# Shaping an antibody interface with a Nocardia DUF4280 protein

The target is a DUF4280 domain-containing protein from Nocardia: MAKVLVASARLSCGPVPPHGPITVTATAALTVDGNPVLVVADFARAVLACGVQPPSKPCTKLLPFTAGVSTVLTVGGQPVVLASAVAQTDATAANGGAFTVTAPGQTILDSK

The starting antibody Fv, numbered sequentially along its heavy (H:) and light (L:) chains: VH: QVQLVQSGAEVKKPGASVKVSCKGSGYTFTDDFIHWVRQAPGQRLEWIGEIYPKYGITKYNQKFKGRVTLTVDISASTAYMELSSLRSEDTAVYYCARVPADRTEDKPKVIWGQGTLVTVSS VL: DVVMTQSPLSLPVTPGEPASISCRSSQSLVDDNGYNWLNWYLQKPGQSPQLLIYGASNRASGVPDRFSGSGSGTDFTLKISRVEAEDVGVYYCMQSDDSPLTFGQGTKVEIK

Backbone model:
Amino acid sequence: MAKVLVASARLSCGPVPPHGPITVTATAALTVDGNPVLVVADFARAVLACGVQPPSKPCTKLLPFTAGVSTVLTVGGQPVVLASAVAQTDATAANGGAFTVTAPGQTILDSK
Amino acid sequence: QVQLVQSGAEVKKPGASVKVSCKGSGYTFTDDFIHWVRQAPGQRLEWIGEIYPKYGITKYNQKFKGRVTLTVDISASTAYMELSSLRSEDTAVYYCARVPADRTEDKPKVIWGQGTLVTVSS
Amino acid sequence: DVVMTQSPLSLPVTPGEPASISCRSSQSLVDDNGYNWLNWYLQKPGQSPQLLIYGASNRASGVPDRFSGSGSGTDFTLKISRVEAEDVGVYYCMQSDDSPLTFGQGTKVEIK
């Protein structure tokens, strides 16, 4: 059981600076307190603002989730993404490129 | 004047370990990545791995994983590379290099240590 | 591992003449934003390597404008418009698109 991510979630491309925020536009109609849930398909267009700079490769894209996608809750045929989600980025720098949830954006709805 | 100064040359027997130091000065040591690269005689440069000193986060070339350990002593502004189970093929010059983690300058400034010769012979 | 292949491996040049070095990668080095994760280093005799070019075409700090890089995807070129005596050494391409970071064989440039 983990919290469902919503549009106001705070997401990052890594656990430490200089990683930066991930912005995801929600498409689902389902809301929690007026906040749309995030589904897997929403992350295909995620915008990464990684602070790692050349010549080191920053996070430019999120790789597919390997965990933390709901097995029971879908919206429009798309699974919702949970605060337990695991994914790497394409970065090669030592500070680690890993999908990081600092806040799920809501406290009411959990899923498996 | 940004500098990386490495420890002196080493002669080792097969099966031993070596620990090379890399001391940074003239910049905030914790803010940038430290890479380790080696060059055997007449061979290309070979990446060993990197460390982010501020958080101690490492990445290794899988060729060396299990034999190499990268560490830092933040209070001494020093990075270390330890290579174990040495063999003659490990004879090389070992370099550390500072690579900017974020943009603090108009153009990136990559700074290399002077190199440390490690000779492995019986 | 991404294999980097340089040609020529030896390049004798006459001072004042142009020089050109080719680098080919076993996979594309261009990211989703169009950036090429290809770098060029020079190792002068008895010295540590120094960064010349990052992102295929951007000169690093302190690098003279007679050095230029070009190419995209899998094929890259370093050019020296007028070779000077101080340009002798071994030139390496290096990719930072995928881990582990890998170098080409090197091209030895020397005055004939």
């Amino acid at each position: 059981m983990a919290k469902v991510l919503v549009a106001s979630a705070r997401l990052s491309c890594g656990p430490v600076p200089p990683h930066g925020p991930i912005t995801v536009t929600a498409t689902a109609a389902l809301t929690v307190d007026g906040n749309p849930v995030l589904v897997v398909a929403d992350f295909a267009r995620a915008v990464l603002a990684c602070g790692v700079q050349p010549p080191s490769k920053p996070c430019t894209k999120l790789l597919p989730f390997t965990a933390g996608v709901s097995t029971v809750l879908t919206v429009g045929g798309q699974p919702v993404v949970l605060a337990s989600a695991v994914a790497q980025t394409d970065a090669t720098a030592a500070n680690g490129g890993a999908f990081t949830v600092t806040a799920p954006g809501q406290t009411i709805l959990d899923s498996k | 004047q940004v500098q990386l100064v490495q420890s002196g040359a080493e002669v080792k027997k097969p099966g031993a370990s070596v620990k090379v130091s890399c001391k940074g000065s003239g910049y905030t040591f914790t803010d940038d990545f430290i890479h380790w690269v080696r060059q055997a005689p007449g061979q290309r440069l070979e990446w060993i791995g990197e460390i982010y000193p501020k958080y101690g986060i490492t990445k290794y070339n899988q060729k060396f994983k299990g034999r190499v350990t990268l560490t830092v002593d933040i209070s001494a502004s020093t990075a270390y590379m330890e290579l174990s189970s040495l063999r003659s093929e490990d004879t090389a010059v070992y370099y550390c290099a500072r690579v900017p983690a974020d943009r603090t300058e108009d153009k990136p400034k990559v700074i290399w240590g002077q190199g440390t010769l490690v000779t492995v012979s019986s | 591992d991404v294999v980097m292949t340089q040609s020529p491996l030896s390049l004798p040049v006459t001072p004042g003449e142009p020089a050109s070095i080719s680098c080919r990668s076993s996979q594309s080095l261009v990211d989703d934003n169009g950036y090429n994760w290809l770098n060029w280093y020079l190792q002068k005799p008895g010295q540590s390597p120094q960064l010349l070019i990052y992102g295929a075409s951007n000169r690093a700090s302190g690098v003279p404008d007679r050095f230029s890089g070009s190419g995209s995807g899998t094929d890259f070129t370093l050019k020296i418009s007028r070779v000077e005596a101080e340009d002798v050494g071994v030139y390496y391409c290096m990719q930072s698109d995928d881990s582990p970071l890998t170098f080409g064989q090197g091209t030895k440039v020397e005055i004939k």

All structures and binding effects described here are computed, not measured.

## CDR-H3 and the surrounding loops

Q: Trial 1 swaps H:valine 99 to tyrosine in CDR-H3. What does the ring do?

A: It is predicted to strengthen binding, and this design becomes the template, the running best on which further swaps are made. Like valine, H:Tyr99 rests against target Pro55. Elsewhere, H:Phe33 gains target Val52 and H:Arg103 gains Gly51 and Val52, while two light-chain tyrosines release target Pro54. The larger side chain may settle this target loop closer to the heavy chain.

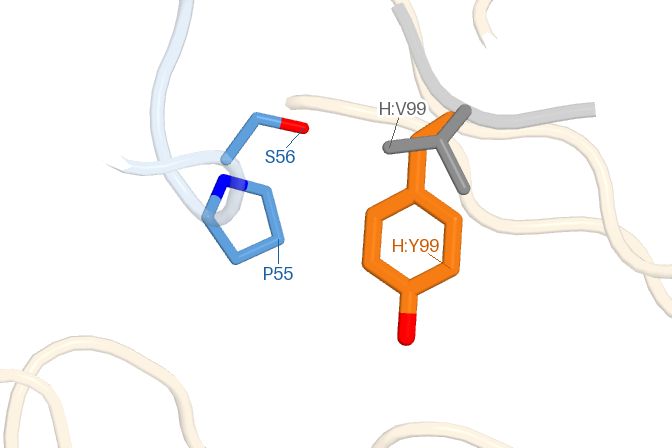
H:valine 99 (gray) to tyrosine (orange), with target Pro55 and Ser56 in blue. In every panel, a dashed line is a polar contact in that particular model; the text follows the consensus of the predictions, so the two can differ.

Q: Trial 2 swaps H:arginine 103 to serine, further along CDR-H3. How does a short side chain fare?

A: The modelled interface deteriorates. Arginine lies along target Gly51 to Gln53 and hydrogen-bonds to the backbone of Cys50 and Val52. Serine only grazes Gln53, probably for lack of reach, so the template keeps arginine.

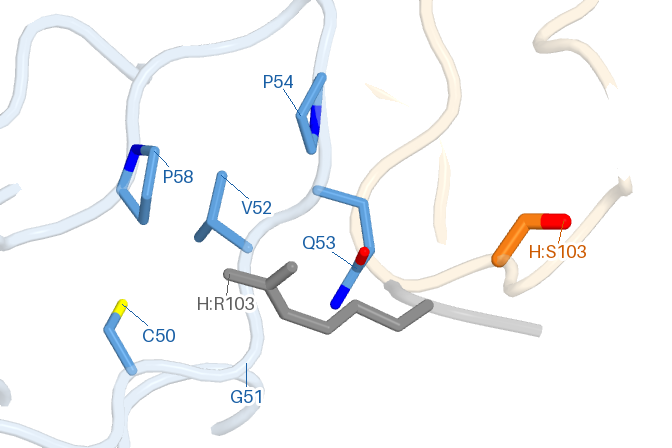
H:arginine 103 to serine, beside target Cys50 to Pro54.

Q: What happens in trial 3, with H:alanine 101 to leucine, L:asparagine 39 to methionine and L:aspartate 98 to asparagine?

A: The design is far less likely to bind, by the model. In the template, H:Ala101 shares a backbone hydrogen bond with target Gln53, while the two light-chain residues merely brush target Pro55 and Thr92. Leucine might crowd CDR-H3, but no reliable bound structure emerges to show the cause.

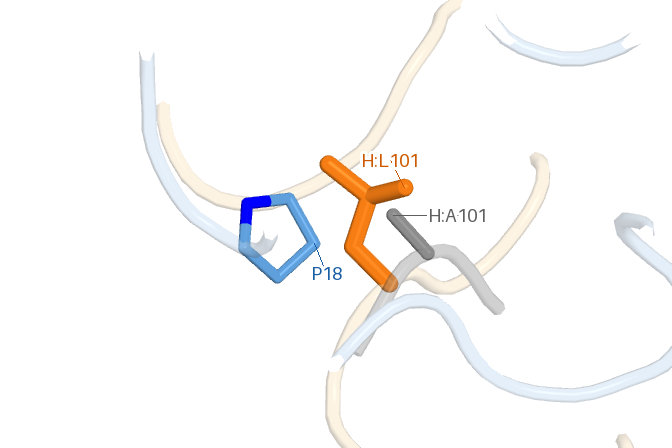
H:alanine 101 to leucine, near target Pro18.

Q: Trial 4 combines H:alanine 101 to leucine with H:arginine 103 to asparagine and L:aspartate 31 to leucine. What follows?

A: This is predicted to weaken binding greatly, and the antibody cannot be placed with confidence. Both replaced CDR-H3 residues hydrogen-bond to the target backbone in the template, and L:Asp31 touches target Thr60. Suspicion falls on H:Leu101 again, but it is never tested alone.

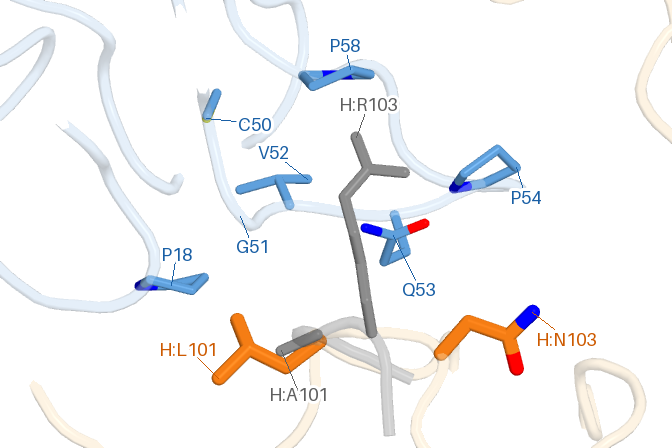
H:arginine 103 to asparagine and H:alanine 101 to leucine, with target Pro18 and Cys50 to Pro54.

## CDR-H2 and the light chain

Q: Trial 5 swaps H:tyrosine 55 to leucine in CDR-H2, H:aspartate 102 to threonine in CDR-H3 and L:tyrosine 54 to methionine in the framework. Better or worse?

A: The result is inferior by the score. H:Thr102 and L:Met54 retain their target partners, Pro18 and Pro55. H:Leu55 holds target Val16 but lets go of Pro17, and H:Tyr52 loses its hydrogen bond to that proline's backbone. Poorer coverage of this loop may contribute.

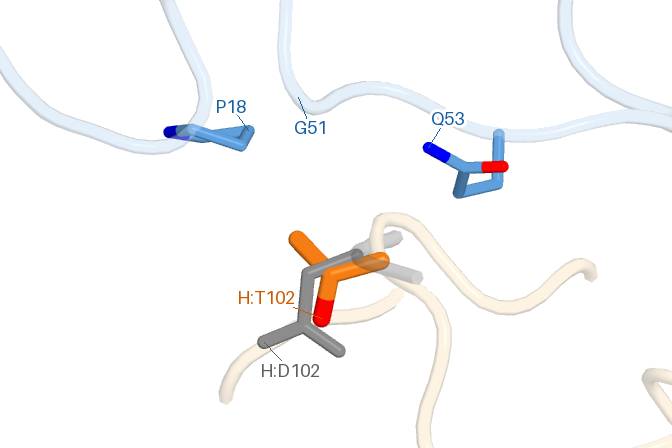
H:aspartate 102 to threonine, with target Pro18, Gly51 and Gln53.

Q: How does trial 6 turn out, with H:phenylalanine 33 to tyrosine, H:glutamate 50 to tryptophan and L:tyrosine 35 to leucine?

A: The modelled interface deteriorates sharply. In CDR-H1, H:Tyr33 adds a hydrogen bond to the backbone of target Asn95 but gives up phenylalanine's contacts with Val52, Ala93 and Ala94. H:Trp50 still bonds to target Ala94, though its packing shifts from Ala93 toward Asn95 and Gly96. L:Leu35 loses only a marginal contact. The added heavy-chain bulk may fit poorly against the target's alanines.

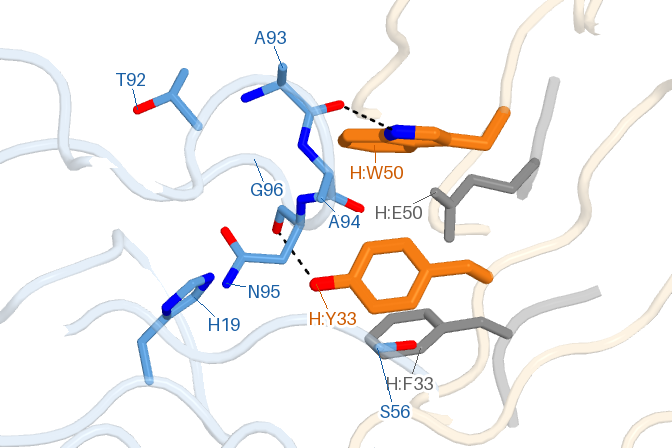
H:phenylalanine 33 to tyrosine and H:glutamate 50 to tryptophan, with target Ser56 and Thr92 to Gly96.

Q: Trial 7 swaps only L:serine 96 to tyrosine, in CDR-L3. What does a ring do here?

A: It is expected to hurt badly, and no dependable complex is found. Serine links two target loops, bonding to the Pro55 backbone through its hydroxyl and to Thr92 through its own backbone. Tyrosine is probably too large for that junction.

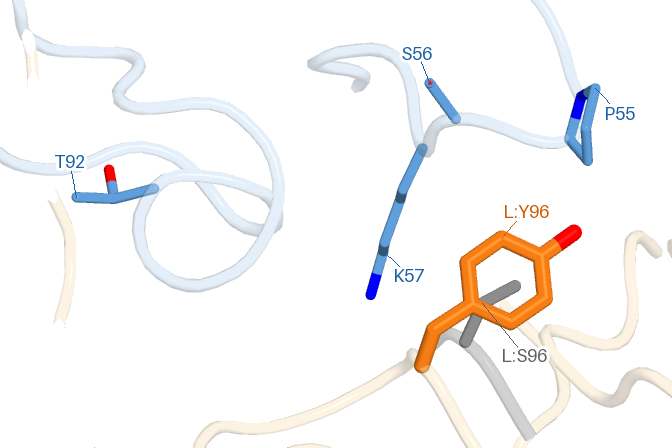
L:serine 96 to tyrosine, with target Pro55 to Lys57 and Thr92.

Q: Trial 8 swaps H:glutamate 50 to arginine in CDR-H2. What comes of reversing the charge?

A: By the model, binding becomes much less likely, and the antibody's placement is uncertain. Glutamate sits against target Ala93 and Ala94 and hydrogen-bonds to the Ala94 backbone. Arginine's length, its charge or both may be unsuitable so close to the target's main chain.

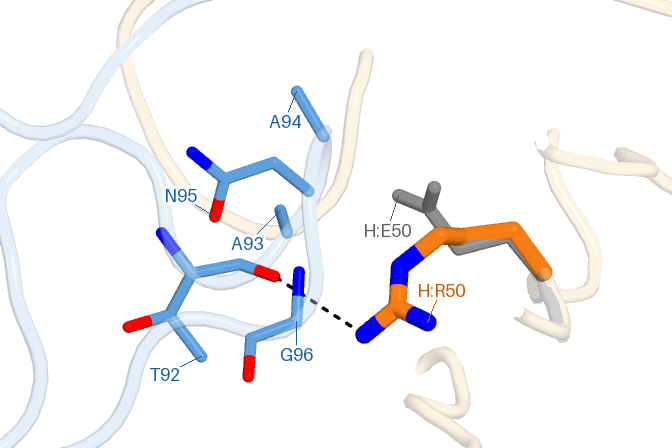
H:glutamate 50 to arginine, with the old binder overlaid on the new pose near target Thr92 to Gly96.

## Along the target's proline-rich loops

Q: Trial 9 brings together H:arginine 103 to glutamine, L:asparagine 33 to aspartate and L:serine 96 to threonine. How do they compare with the template?

A: They are predicted to weaken binding. H:Gln103 touches target Gln53 but makes neither of arginine's hydrogen bonds. L:Thr96 keeps the bond to target Thr92 and loses the one to Pro55, while L:Asp33 drops a faint contact with target Thr60. The missing hydrogen bonds on either chain could be responsible.

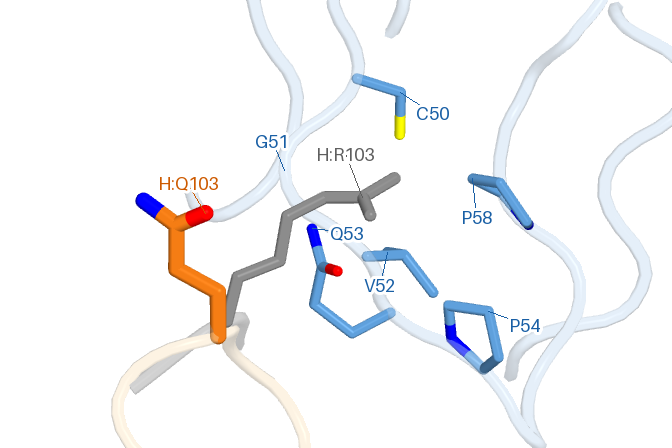
H:arginine 103 to glutamine, beside target Cys50 to Pro54.

Q: What about trial 10, with H:tyrosine 55 to phenylalanine, H:tyrosine 99 to histidine and H:proline 108 to leucine?

A: It is far inferior by the score. H:Phe55 loses target Pro17, although H:His99 still meets target Pro55. Where H:Pro108 nestles against target Pro54 and Pro55, leucine only skims Gln53. H:Ala101 and H:Arg103 each lose a hydrogen bond too, suggesting that CDR-H3 shifts, perhaps for want of proline's stiffness.

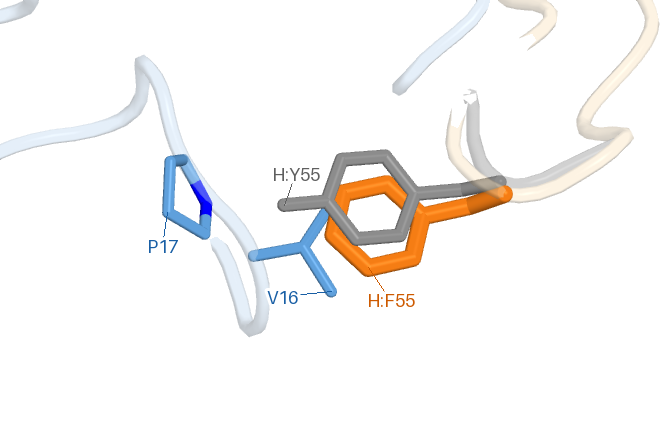
H:tyrosine 55 to phenylalanine, with target Val16 and Pro17.

Q: Trial 11 swaps H:arginine 103 to tyrosine. How does a large aromatic side chain do?

A: It is expected to hurt. H:Tyr103 hydrogen-bonds to target Gln53 and Pro54 but abandons arginine's contacts with Cys50 to Val52, and L:Ser96 loses its bond to target Pro55. The new bonds apparently do not repay those losses.

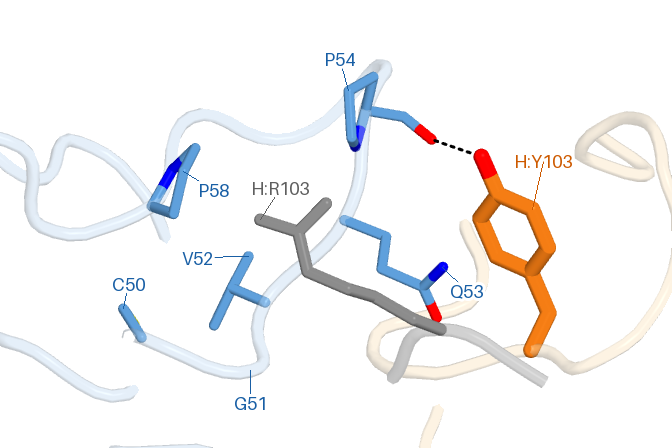
H:arginine 103 to tyrosine, beside target Cys50 to Pro54.

Q: Trial 12 swaps H:tyrosine 55 to glycine, H:alanine 101 to serine and L:asparagine 39 to methionine. What is the net effect?

A: The modelled interface deteriorates greatly. H:Gly55 has no side chain to cover target Val16 and Pro17, and H:Tyr52 loses its hold on target Pro17 and Pro18. H:Ser101 lacks alanine's backbone bond to target Gln53. Closer packing of L:Met39 against target Pro55 seems too little to compensate.

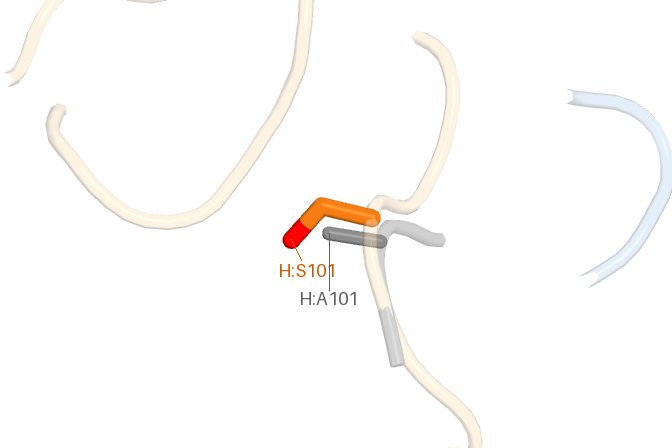
H:alanine 101 to serine, with no target residue near enough to draw.

Q: Trial 13 swaps H:phenylalanine 33 to glutamine, H:tyrosine 99 to histidine and L:tryptophan 37 to glutamine. How do more polar residues fare?

A: They are predicted to weaken binding severely. H:Gln33 trades broad packing for a hydrogen bond to target Ser56. In CDR-L1, L:Trp37 spans target Pro54 to Pro58, whereas glutamine reaches only Lys57. H:His99 stays on target Pro55, but CDR-H3 loses bonds to Val52 and Gln53. Broad rings probably suit this surface because its prolines and alanines offer mostly nonpolar contact.

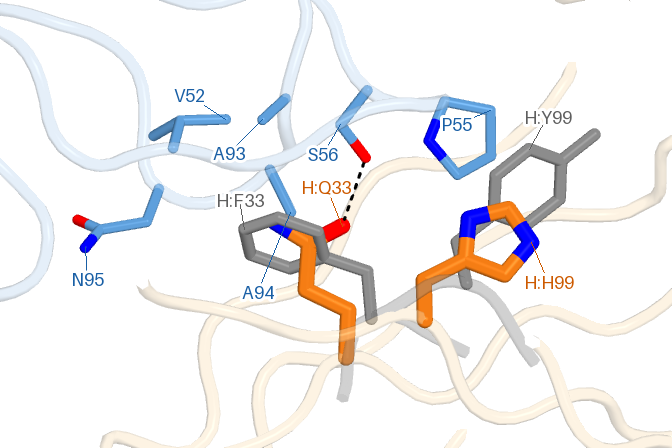
H:phenylalanine 33 to glutamine and H:tyrosine 99 to histidine, with target Val52, Pro55, Ser56 and Ala93 to Asn95.

Q: Trial 14 swaps H:tyrosine 52 to tryptophan in CDR-H2. What does a bigger ring bring?

A: The design is less likely to bind, by the model. Tryptophan adds packing against target Val16 and Pro17 but lacks tyrosine's hydrogen bond to the Pro17 backbone. H:Phe33, H:Tyr55 and H:Lys59 also lose contacts, so the ring may displace its neighbours.

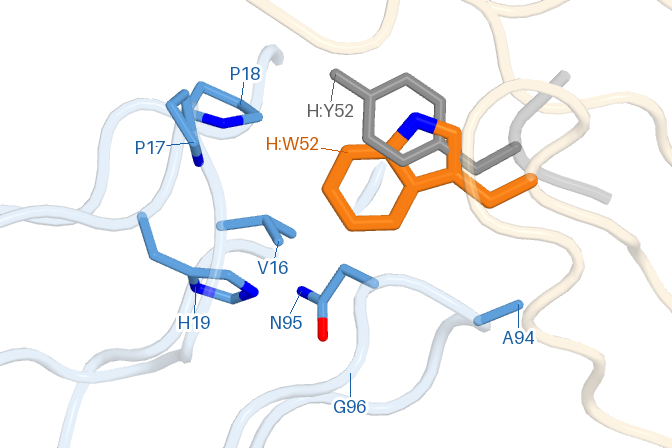
H:tyrosine 52 to tryptophan, with target Val16 to His19 and Ala94 to Gly96.

## Charged positions in CDR-H3 and CDR-L3

Q: What results in trial 15, from H:aspartate 102 to lysine, H:arginine 103 to lysine and L:serine 99 to leucine?

A: The modelled interface improves, and all three swaps enter the template. H:Lys102 stays against target Pro18. H:Lys103 lies along target Gly51 and Gln53, replacing arginine's hydrogen bonds with a backbone-to-backbone bond to Gly51, and neighbouring H:Thr104 gains a bond to Gln53. L:Leu99 presses against target Thr92, which serine hardly reaches. These gains appear to outweigh some lost heavy-chain packing, though no single swap can be credited.

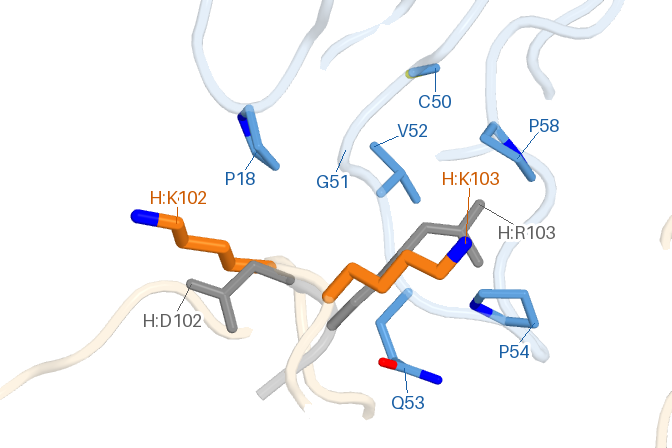
H:arginine 103 to lysine and H:aspartate 102 to lysine, with target Pro18 and Cys50 to Pro54.

Q: Trial 16 swaps L:aspartate 97 to glutamate in CDR-L3. What does the longer acid do?

A: Predicted binding is about the same, and the template keeps aspartate. Both residues form a salt bridge and a backbone hydrogen bond with target Lys57, whose flexible side chain probably accommodates either length.

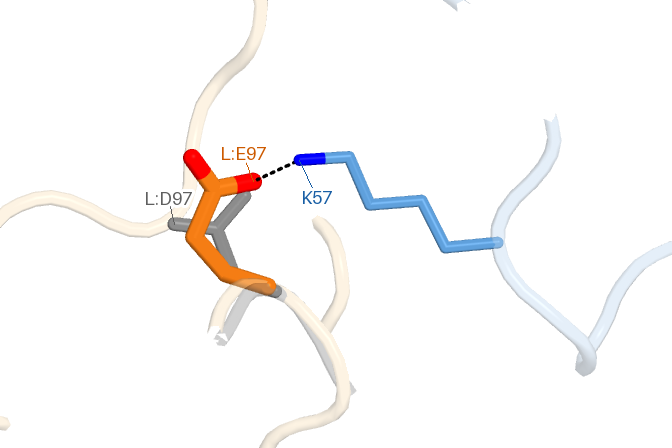
L:aspartate 97 to glutamate, with target Lys57.

## The whole interface

The best design comes from trial 15 and carries H:Tyr99, H:Lys102, H:Lys103 and L:Leu99. It is far superior to the start by the score, and its interface is modelled with confidence.

Its sequence is: VH: QVQLVQSGAEVKKPGASVKVSCKGSGYTFTDDFIHWVRQAPGQRLEWIGEIYPKYGITKYNQKFKGRVTLTVDISASTAYMELSSLRSEDTAVYYCARYPAKKTEDKPKVIWGQGTLVTVSS VL: DVVMTQSPLSLPVTPGEPASISCRSSQSLVDDNGYNWLNWYLQKPGQSPQLLIYGASNRASGVPDRFSGSGSGTDFTLKISRVEAEDVGVYYCMQSDDLPLTFGQGTKVEIK

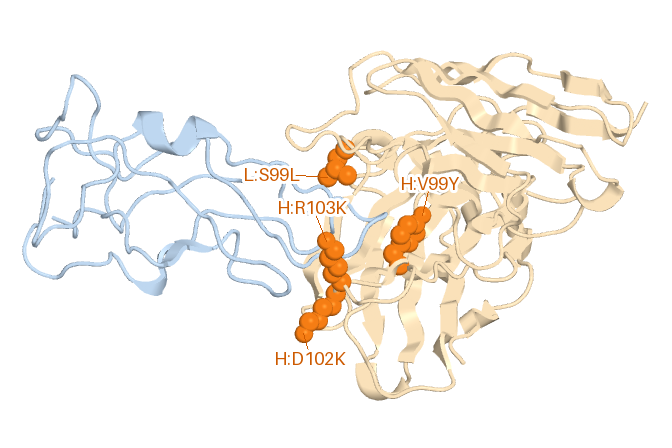
The final complex, with the target in pale blue, the binder in pale orange and side chains that differ from the start as orange spheres.

The predictions favor a binder that covers this target's loops with rings and hydrogen-bonds to their exposed backbone. H:Tyr99, H:Pro108 and L:Trp37 cover the target loop around Pro55, H:Tyr52 and H:Tyr55 cover target Val16 to Pro18, and H:Phe33 meets target Ala93 to Asn95. Single swaps support tyrosine at H:99 and H:52, while evidence for the other rings comes from combinations.

For hydrogen bonding, the model prefers small residues at L:Ser96 and, less certainly, H:Ala101, along with glutamate at H:50. At H:103 it favors a long, positively charged side chain that lies along target Gly51. Either acid at L:97 pairs with target Lys57, and leucine at L:99 may add useful packing.

The predictions argue against a bulky ring at L:96, arginine at H:50, tryptophan at H:52 and the neutral residues tried at H:103. They also discourage combinations that strip away aromatic packing or disturb the backbone pairing of CDR-H3 with target Gln53.